A nanobody against an auxin-responsive protein from Amborella trichopoda

The starting design was a nanobody (VHH) that lay across a strand, the loop following it and a nearby helix of its target, an auxin-responsive protein from Amborella trichopoda. Every structure and binding effect described here was computed, and no binder was made or tested.

Target sequence, possibly a single domain of the protein: MADMDDCLSSIEEPNKEQVFRSTKVFMKGQAIGRAVNLNILNSYDQLKDALEDKFQIWGELQNCNHKWVLLYIDHDGEMMIVGDDPWPEFRNIAKKILIYSREEVNRMMMPVDFGF

Starting binder: QVQLQESGGGLVQAGGSLRLSCAASGSISRNTSMGWYRQAPGKQRELVAVIFSRYIIYADSVKGRFTISRDNAKNTVYLQMDSLRPEDTAVYYCNALRFSVDNEHYWGQGTQVTVSS

The two are predicted to dock like this:
Amino acid sequence: MADMDDCLSSIEEPNKEQVFRSTKVFMKGQAIGRAVNLNILNSYDQLKDALEDKFQIWGELQNCNHKWVLLYIDHDGEMMIVGDDPWPEFRNIAKKILIYSREEVNRMMMPVDFGF
Amino acid sequence: QVQLQESGGGLVQAGGSLRLSCAASGSISRNTSMGWYRQAPGKQRELVAVIFSRYIIYADSVKGRFTISRDNAKNTVYLQMDSLRPEDTAVYYCNALRFSVDNEHYWGQGTQVTVSS
């Protein structure tokens, strides 16, 4: 259990300023993000539970009512849908999480200005 | 840069079916969605369906009749159109969207679908 530090890279990290991985989560219509520590979560289900608690939307992420879409921003600033990556990989690449309404995502996907 | 090539359009009787295909080449990434829009003469281009990972959107007017699907290995998106109606007559455009802060849209040249009564 304690023979290799690279399998538990966060244990011997010399960079204390990056040890805590607080990921900001923003909800549509809220200017201030809420922090979540992805390192203490082990699955997307646990992430959804944590977000439902933080934003007081219990049952709305776990149930397939499709009111909300979870998106994330990676380190290159690219926007992606939460859930496509294996959880351990997602935990490392997600820099910001967005909880957008279905209507907002639909509007973002509309091309601007079809006319002339 | 993304290039899109549609195929599968044509003339069909009301109640019939068509399957559209759109092959994408170039810089396709994980944040690229693909979809179909249509434009009837004198009308604005409107959404038909889009697929982004497991997230799928349909226009209300086609829900239950059209099915979008994607073959990531071929970078190809399909639109199965069943129970076609004359009001489905339009030029159908394939669209690829890099879903990012800049939201870059790429368009095919379109394929005509005509549904006769």
């Amino acid at each position: 259990m304690a023979d290799m530090d690279d399998c538990l890279s966060s244990i011997e990290e010399p960079n204390k300023e990056q040890v805590f991985r607080s990921t900001k989560v923003f909800m549509k219509g809220q200017a201030i993000g809420r922090a979540v520590n992805l390192n203490i979560l082990n699955s997307y289900d646990q992430l959804k539970d944590a977000l439902e608690d933080k934003f007081q939307i219990w049952g709305e992420l776990q149930n397939c009512n499709h009111k909300w879409v979870l998106l994330y921003i990676d380190h290159d600033g690219e926007m992606m849908i939460v859930g496509d990556d294996p959880w351990p990989e997602f935990r490392n690449i997600a820099k910001k999480i967005l909880i957008y309404s279905r209507e907002e995502v639909n509007r973002m996907m509309m091309p601007v200005d079809f006319g002339f | 840069q993304v290039q899109l090539q549609e195929s599968g359009g044509g003339l069909v009787q009301a109640g019939g079916s068509l399957r559209l295909s759109c092959a994408a080449s170039g810089s396709i990434s994980r944040n690229t969605s693909m979809g179909w829009y249509r434009q009837a003469p004198g009308k604005q281009r409107e959404l038909v369906a889009v697929i982004f990972s497991r997230y799928i959107i349909y226009a209300d007017s086609v829900k239950g009749r059209f099915t979008i699907s994607r073959d990531n290995a071929k970078n190809t998106v399909y639109l199965q159109m069943d129970s076609l109606r004359p009001e489905d007559t339009a030029v159908y455009y394939c669209n690829a969207l890099r879903f990012s802060v800049d939201n870059e849209h790429y368009w095919g040249q379109g394929t005509q679908v005509t549904v006769s009564s």

Residues are numbered sequentially along each chain, not by an antibody scheme. The binder's CDR1 met target residues Glu78, Met80 and Asp85. CDR2 spanned the target's Ile81 to Asp84 and the helix carrying Arg102, Asn106 and Met109. CDR3 reached the target's Glu78, Met79 and Met108, while framework residues rested against its Met110, Pro111 and Phe114.

The first mutant changed binder Arg30 to Lys and Phe99 to Leu. The arginine had touched the target's Tyr72, Met80 and Asp85, and the phenylalanine its Leu71, Met79 and Met108. The result was a predicted gain, and both changes were kept. Lys30 gave up the hydrogen bond to target Tyr72 but retained the salt bridge to Asp85. Leu99 left target Leu71 and formed a backbone hydrogen bond with Met79. A smaller side chain may have let CDR3 settle against the strand, though neither change was tested alone.

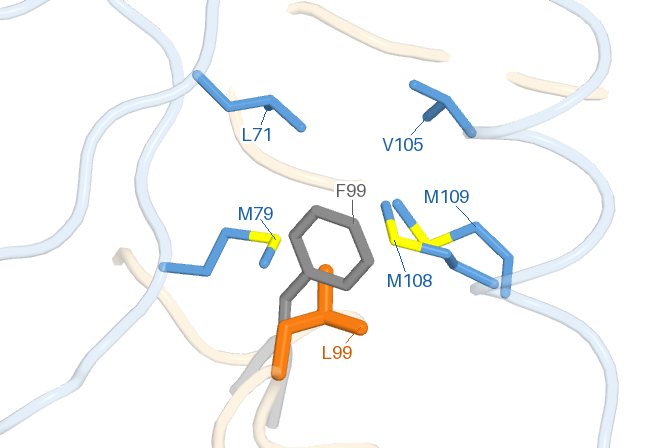
Binder Phe99 to Leu near target Leu71, Met79 and Met108, with the old side chain gray, the new one orange and target residues blue. Throughout, dashed lines are the polar contacts of just the one model drawn; the text follows the consensus of the predictions, so the two can differ.

Binder Phe52, which lay against the target's Met80, Ile81 and Met109, was changed to Arg. Predicted affinity was much lower than for the best design so far. The mutant had no reliable bound arrangement, probably because a charged group is costly to bury among nonpolar side chains.

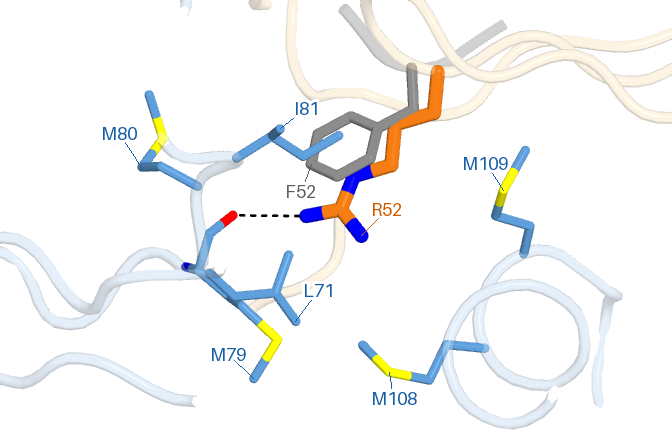
Binder Phe52 to Arg, with target Met80, Ile81 and Met109.

In CDR1, Asn31 to Val replaced a residue that hydrogen-bonded to target Glu78 and leaned on it and Met80. The modelled interaction got weaker. Val31 made no lasting contact, and binder Lys30 lost its salt bridge to target Asp85. A branched, nonpolar residue seemed a poor fit beside the acidic side chain and may have shifted the loop.

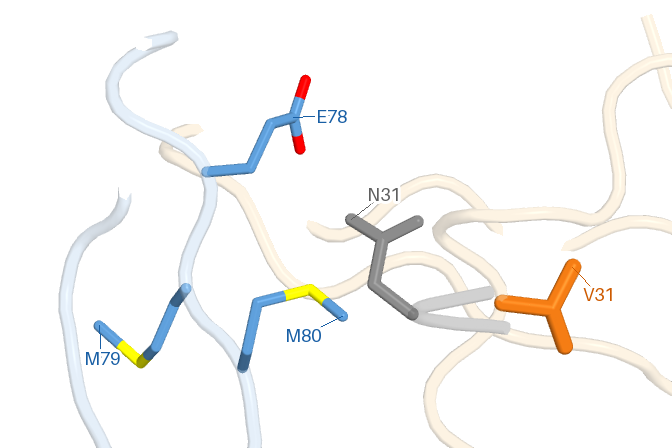
Binder Asn31 to Val beside target Glu78, Met79 and Met80.

Phe52 to His put a different ring against the target's Met80, Ile81 and Met109. This was predicted to impair binding severely, and the complex could not be modelled with confidence. Histidine is aromatic but smaller and more polar than phenylalanine, so a ring alone was apparently not enough.

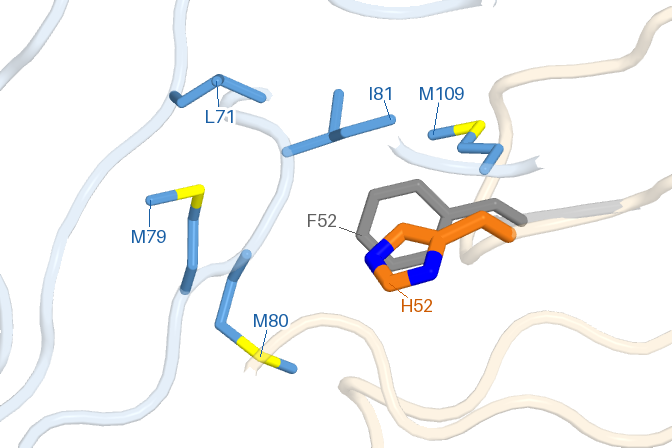
Binder Phe52 to His among target Met80, Ile81 and Met109.

Binder Ile57, resting against Asn106 of the target helix, became Asp. The mutant outperformed the best design so far in silico and took its place. Asp57 hydrogen-bonded to target Asn106 and formed a salt bridge with Arg102, which also gained a hydrogen bond from the backbone of binder Ile56. This part of the helix is polar and likely suited a side chain able to accept hydrogen bonds.

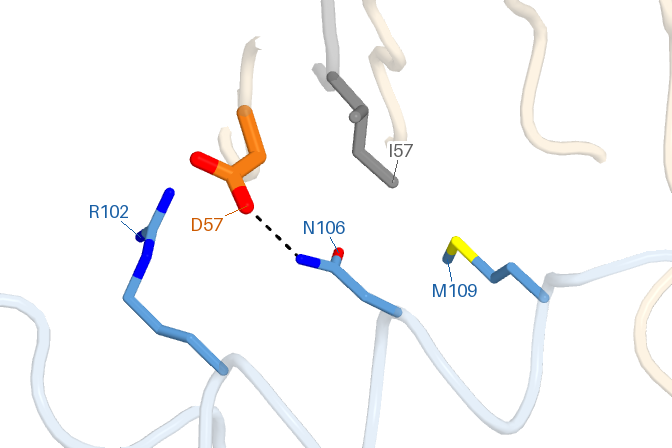
Binder Ile57 to Asp, facing target Arg102 and Asn106.

Asp57 to Asn then removed the charge from the binder residue paired with target Arg102 and Asn106. Predicted affinity was essentially unchanged, and Asp stayed. Asn57 lacked the salt bridge but still hydrogen-bonded to target Asn106, suggesting that a short polar side chain mattered more than the charge.

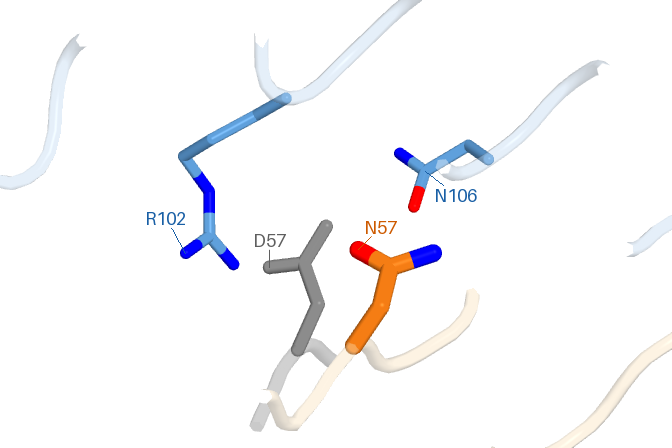
Binder Asp57 to Asn, with target Arg102 and Asn106.

In CDR3, Ser100 only grazed the target's Gly77 and Glu78, and it was changed to Gly. This was predicted to improve binding, and the change was carried forward. Gly100 itself made little contact, but its neighbor Val101 now lay against target Gly77 and formed a backbone hydrogen bond with it, while binder Asn31 lost its hydrogen bond to target Glu78. Glycine's small size and backbone freedom probably let the loop follow the strand more closely.

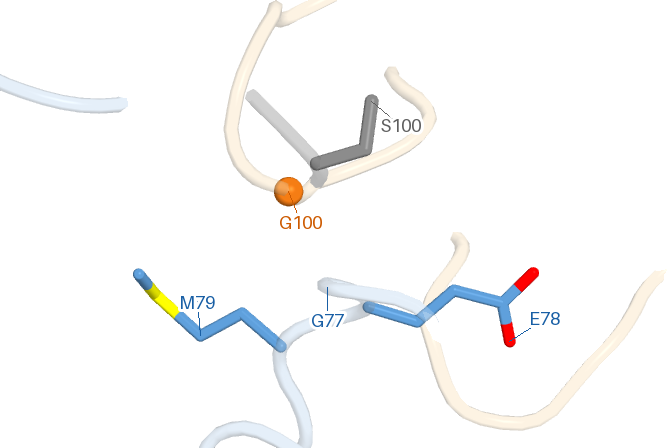
Binder Ser100 to Gly along target Gly77, Glu78 and Met79.

The next mutant combined Phe52 to Leu with Tyr55 to Asp. Phe52 had sat on the target's Met80, Ile81 and Met109, while Tyr55 had touched its Val69, Arg102 and Val105 and hydrogen-bonded to Asn106 and the Arg102 backbone. The predicted loss was large, and no dependable binding mode emerged. Removing both aromatic rings plausibly stripped CDR2 of much of its nonpolar contact, but the share of each change was unknown.

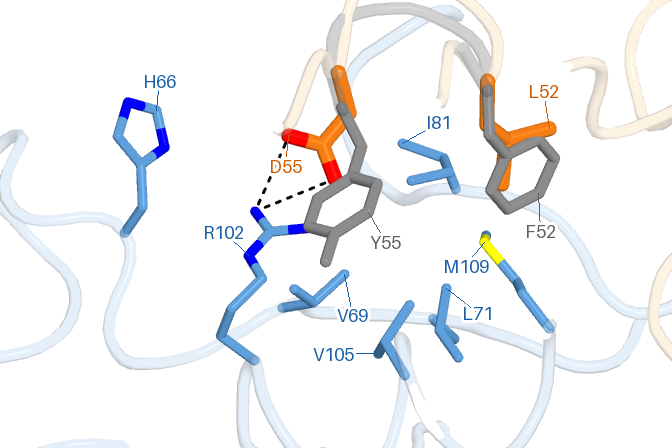
Binder Tyr55 to Asp and Phe52 to Leu, with target Val69, Ile81, Arg102, Val105 and Met109.

Gly100 to Glu added an acidic side chain where the binder had just brushed the target's Gly77, Glu78 and Met79. The modelled interaction became far weaker. Glu100 lay against target Met79, and binder Leu99 lost its backbone hydrogen bond to that residue. The added bulk likely disturbed the pairing with the strand, perhaps compounded by repulsion from target Glu78.

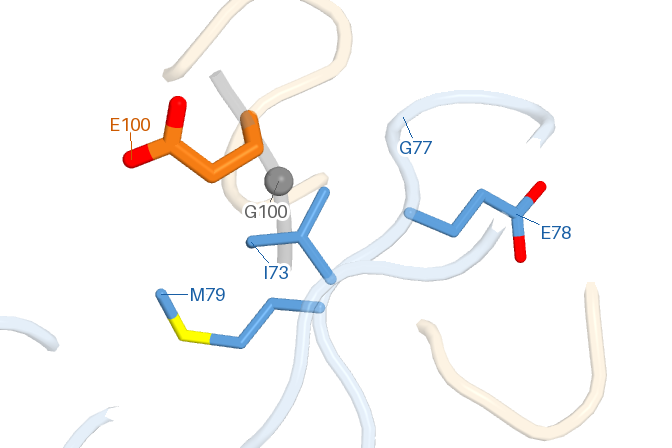
Binder Gly100 to Glu near target Gly77, Glu78 and Met79.

Lys30 to Pro and Phe52 to Gly came together, replacing the binder's salt-bridge partner for target Asp85 and its ring over Met80, Ile81 and Met109. The mutant underperformed by a wide margin in silico, and its placement on the target was uncertain. Glycine would leave the nonpolar patch uncovered, while proline would remove a charge and constrain CDR1. Either could have contributed.

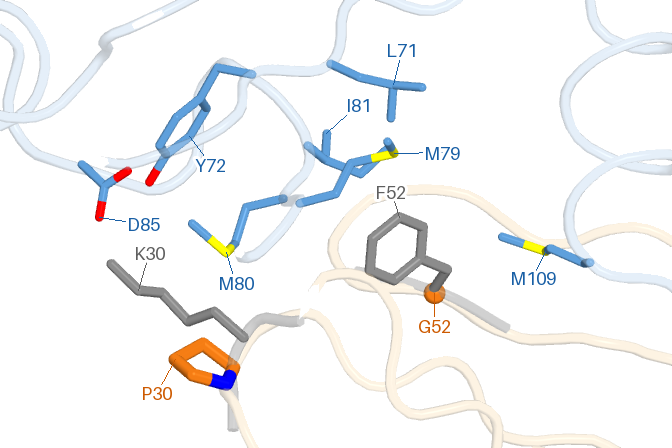
Binder Phe52 to Gly and Lys30 to Pro, laid onto the earlier design's pose, with target Met80, Ile81, Asp85 and Met109.

Binder Ser53, which touched target Ile81 and hydrogen-bonded to Asp84, was changed to Val. Predicted affinity fell sharply. Val53 made only glancing contact with either residue, and binder Arg54 came away from target Gly83. Valine has no hydroxyl to offer the aspartate, and its branching may have crowded this part of CDR2.

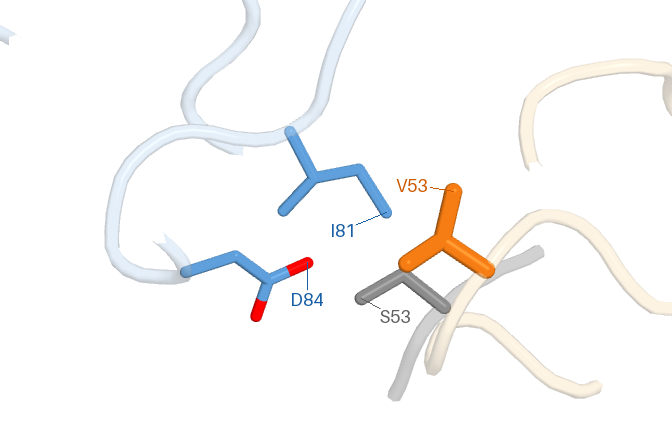
Binder Ser53 to Val, with target Ile81 and Asp84.

Next door, Arg54 formed a salt bridge with target Asp84, lay against Gly83 and hydrogen-bonded to the Val82 backbone. Changing it to Gln brought a predicted loss. Gln54 kept the bond to target Val82 and touched Ile81, but had no charge to pair with Asp84, the likeliest cause.

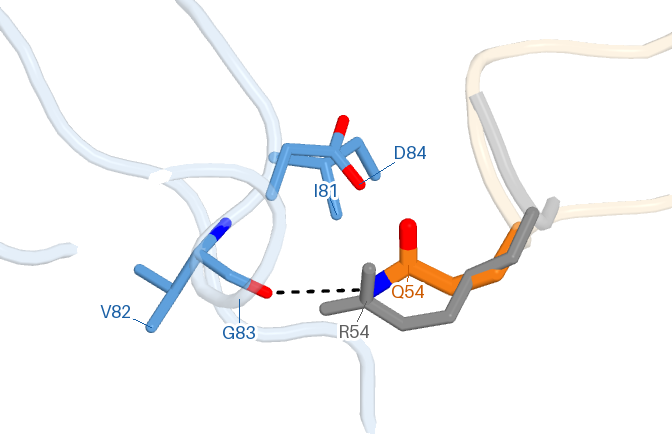
Binder Arg54 to Gln beside target Ile81, Val82, Gly83 and Asp84.

Phe52 to Leu was also paired with Asp57 to Gln, altering the binder's contacts with target Met80, Ile81 and Met109 and with target Arg102 and Asn106. Binding was predicted to be greatly impaired. Gln57 hydrogen-bonded to both helix residues, but Leu52 missed target Met80, and binder Arg54 and Tyr55 lost hydrogen bonds to the target backbone. Since position 57 had tolerated losing its charge, leucine was the likelier cause, although glutamine's extra length could not be ruled out.

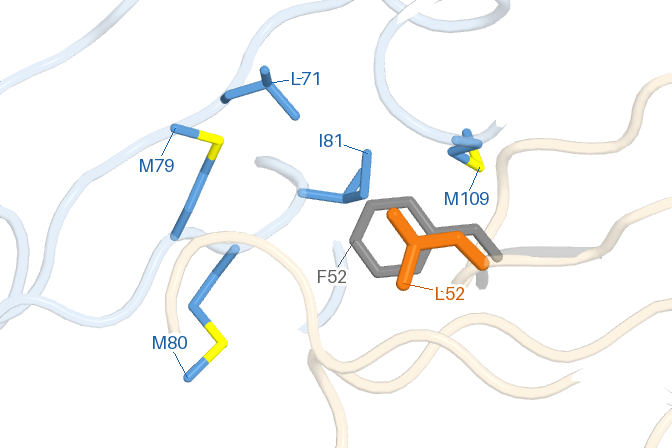
Binder Phe52 to Leu, with target Met80, Ile81 and Met109.

Another mutant carried Ile56 to Trp and Gly100 to Phe. The isoleucine's backbone had hydrogen-bonded to target Arg102, and the glycine had skimmed target Gly77 to Met79. A large predicted loss followed. Trp56 found no stable partner, and binder Lys63 came close to the like-charged target Arg102. Phe100 leaned on target Met79 while binder Leu99 lost its backbone bond there, as with Glu100. Crowding at the strand was therefore plausible, though the two changes were not separated.

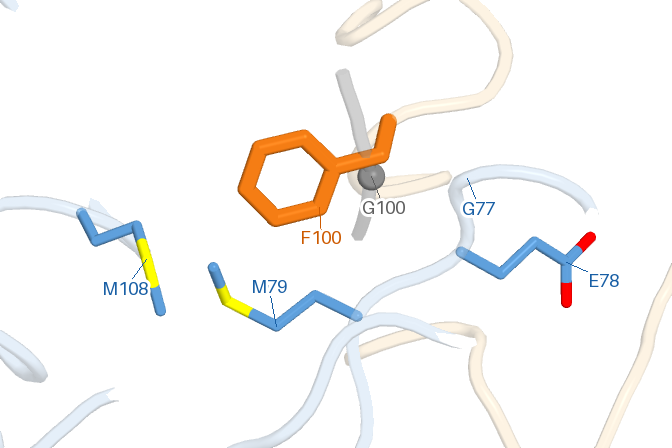
Binder Gly100 to Phe near target Gly77, Glu78 and Met79.

Phe52 to Ile, made alone, offered an aliphatic side chain in place of the ring on target Met80, Ile81 and Met109. The mutant underperformed in silico. Ile52 reached only target Ile81, and binder Arg54 and Leu99 lost their hydrogen bonds to the target backbone. Being nonpolar seemed insufficient without the breadth of phenylalanine to span the patch.

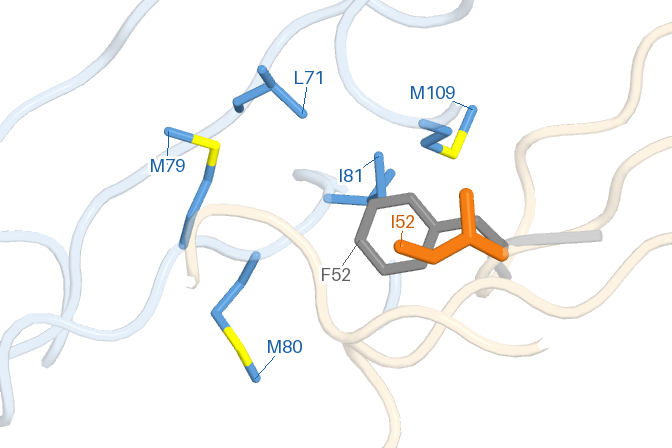
Binder Phe52 to Ile among target Met80, Ile81 and Met109.

Gly100 to Arg placed a positive charge where the binder had lightly touched target Gly77, Glu78 and Met79. Predicted affinity was lower. Binder Arg100 and Arg98 both formed salt bridges with target Glu78, but binder Val101 lost its contact and backbone bond with target Gly77. Charge pairing may explain why the loss was milder than with Glu100, yet it apparently did not make up for the looser backbone fit.

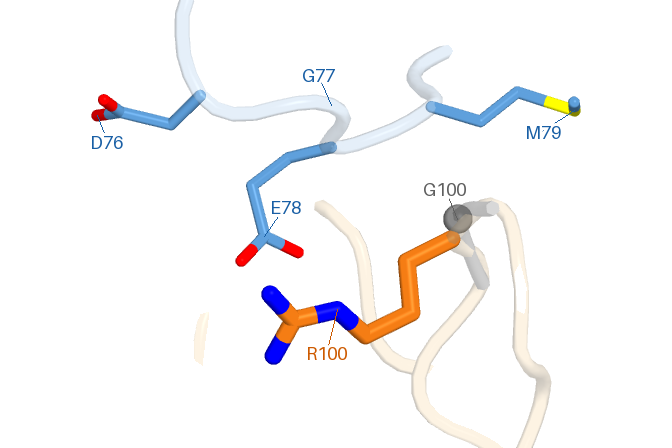
Binder Gly100 to Arg, with target Gly77, Glu78 and Met79.

Arg54 to Leu swapped the binder's partner for target Val82, Gly83 and Asp84 for a nonpolar residue. The modelled interaction got much weaker. Leu54 lay against target Ile81, Gly83 and Asp84 with neither the salt bridge nor the hydrogen bond, and binder Val101 also left target Gly77. Glutamine had kept the hydrogen bond and cost less, which suggested that both polar interactions counted.

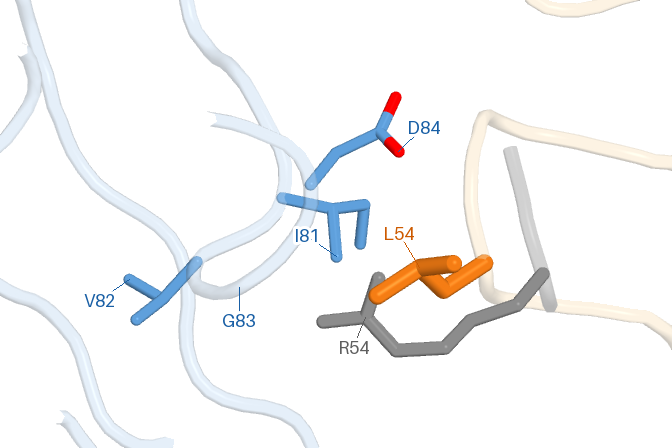
Binder Arg54 to Leu beside target Ile81, Val82, Gly83 and Asp84.

In CDR3, Leu99 to Arg was combined with Val101 to Asn. The leucine had rested on target Met108 and Met109, and the two binder residues had paired through their backbones with target Met79 and Gly77, respectively. The predicted loss was steep. Arg99 kept the bond to target Met79 and added one to the Met108 backbone, but left Met109. Asn101 traded target Gly77 for a hydrogen bond to the Asp76 backbone. Charge among the methionines and the lost strand pairing were both possible causes.

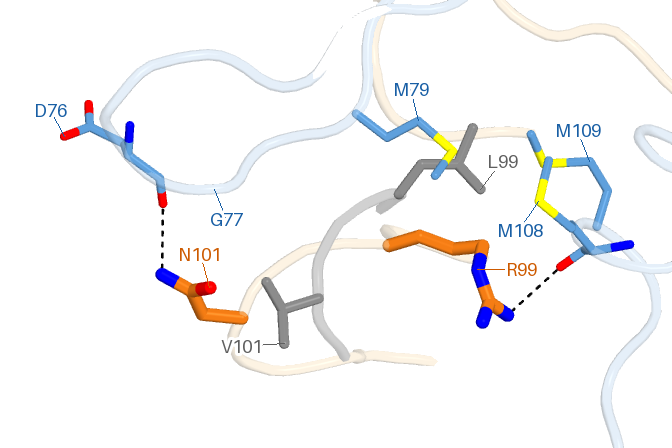
Binder Leu99 to Arg and Val101 to Asn, with target Asp76, Gly77, Met79, Met108 and Met109.

The best design overall carried Arg30 to Lys, Ile57 to Asp, Phe99 to Leu and Ser100 to Gly. It far outperformed the starting design in silico, although its interface was modelled with only moderate confidence.

Final binder: QVQLQESGGGLVQAGGSLRLSCAASGSISKNTSMGWYRQAPGKQRELVAVIFSRYIDYADSVKGRFTISRDNAKNTVYLQMDSLRPEDTAVYYCNALRLGVDNEHYWGQGTQVTVSS

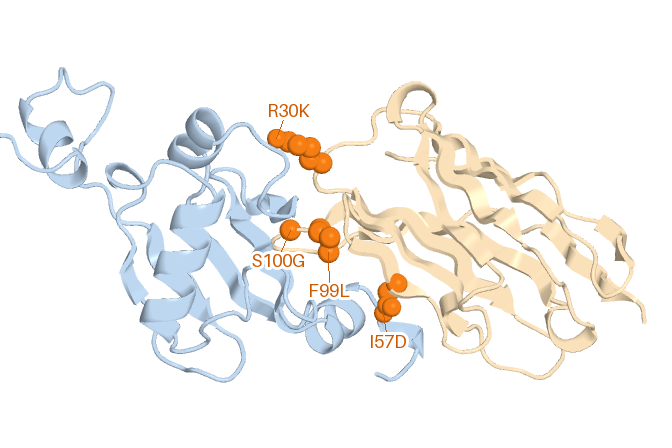
The final complex, with the target pale blue, the binder pale orange and the side chains that differ from the start as orange spheres.

For this target, the predictions favor a CDR2 that covers the nonpolar patch and meets the polar groups around it. Binder position 52 did best with phenylalanine over target Met80, Ile81 and Met109. Target Asp84 called for a small hydrogen-bond donor at binder position 53 and a positive charge at 54, supplied by serine and arginine. At the target's Arg102 and Asn106, a short polar residue at binder position 57, either Asp or Asn, served well. Binder Tyr55 also made extensive contact with that helix, though it was never changed alone.

Along the target strand, the predictions favor close backbone pairing, with glycine at binder position 100 and its neighbors Leu99 and Val101 bonded to target Met79 and Gly77. In CDR1, Asn31 was preferred to valine, and Lys30 paired with target Asp85, though its contribution was not isolated. Binder Tyr37 and Trp107 covered target Pro111 and were not varied. The changes to avoid are polar or smaller residues at binder position 52, nonpolar ones at 31, 53 or 54, and bulky side chains at 100, even one that adds a salt bridge.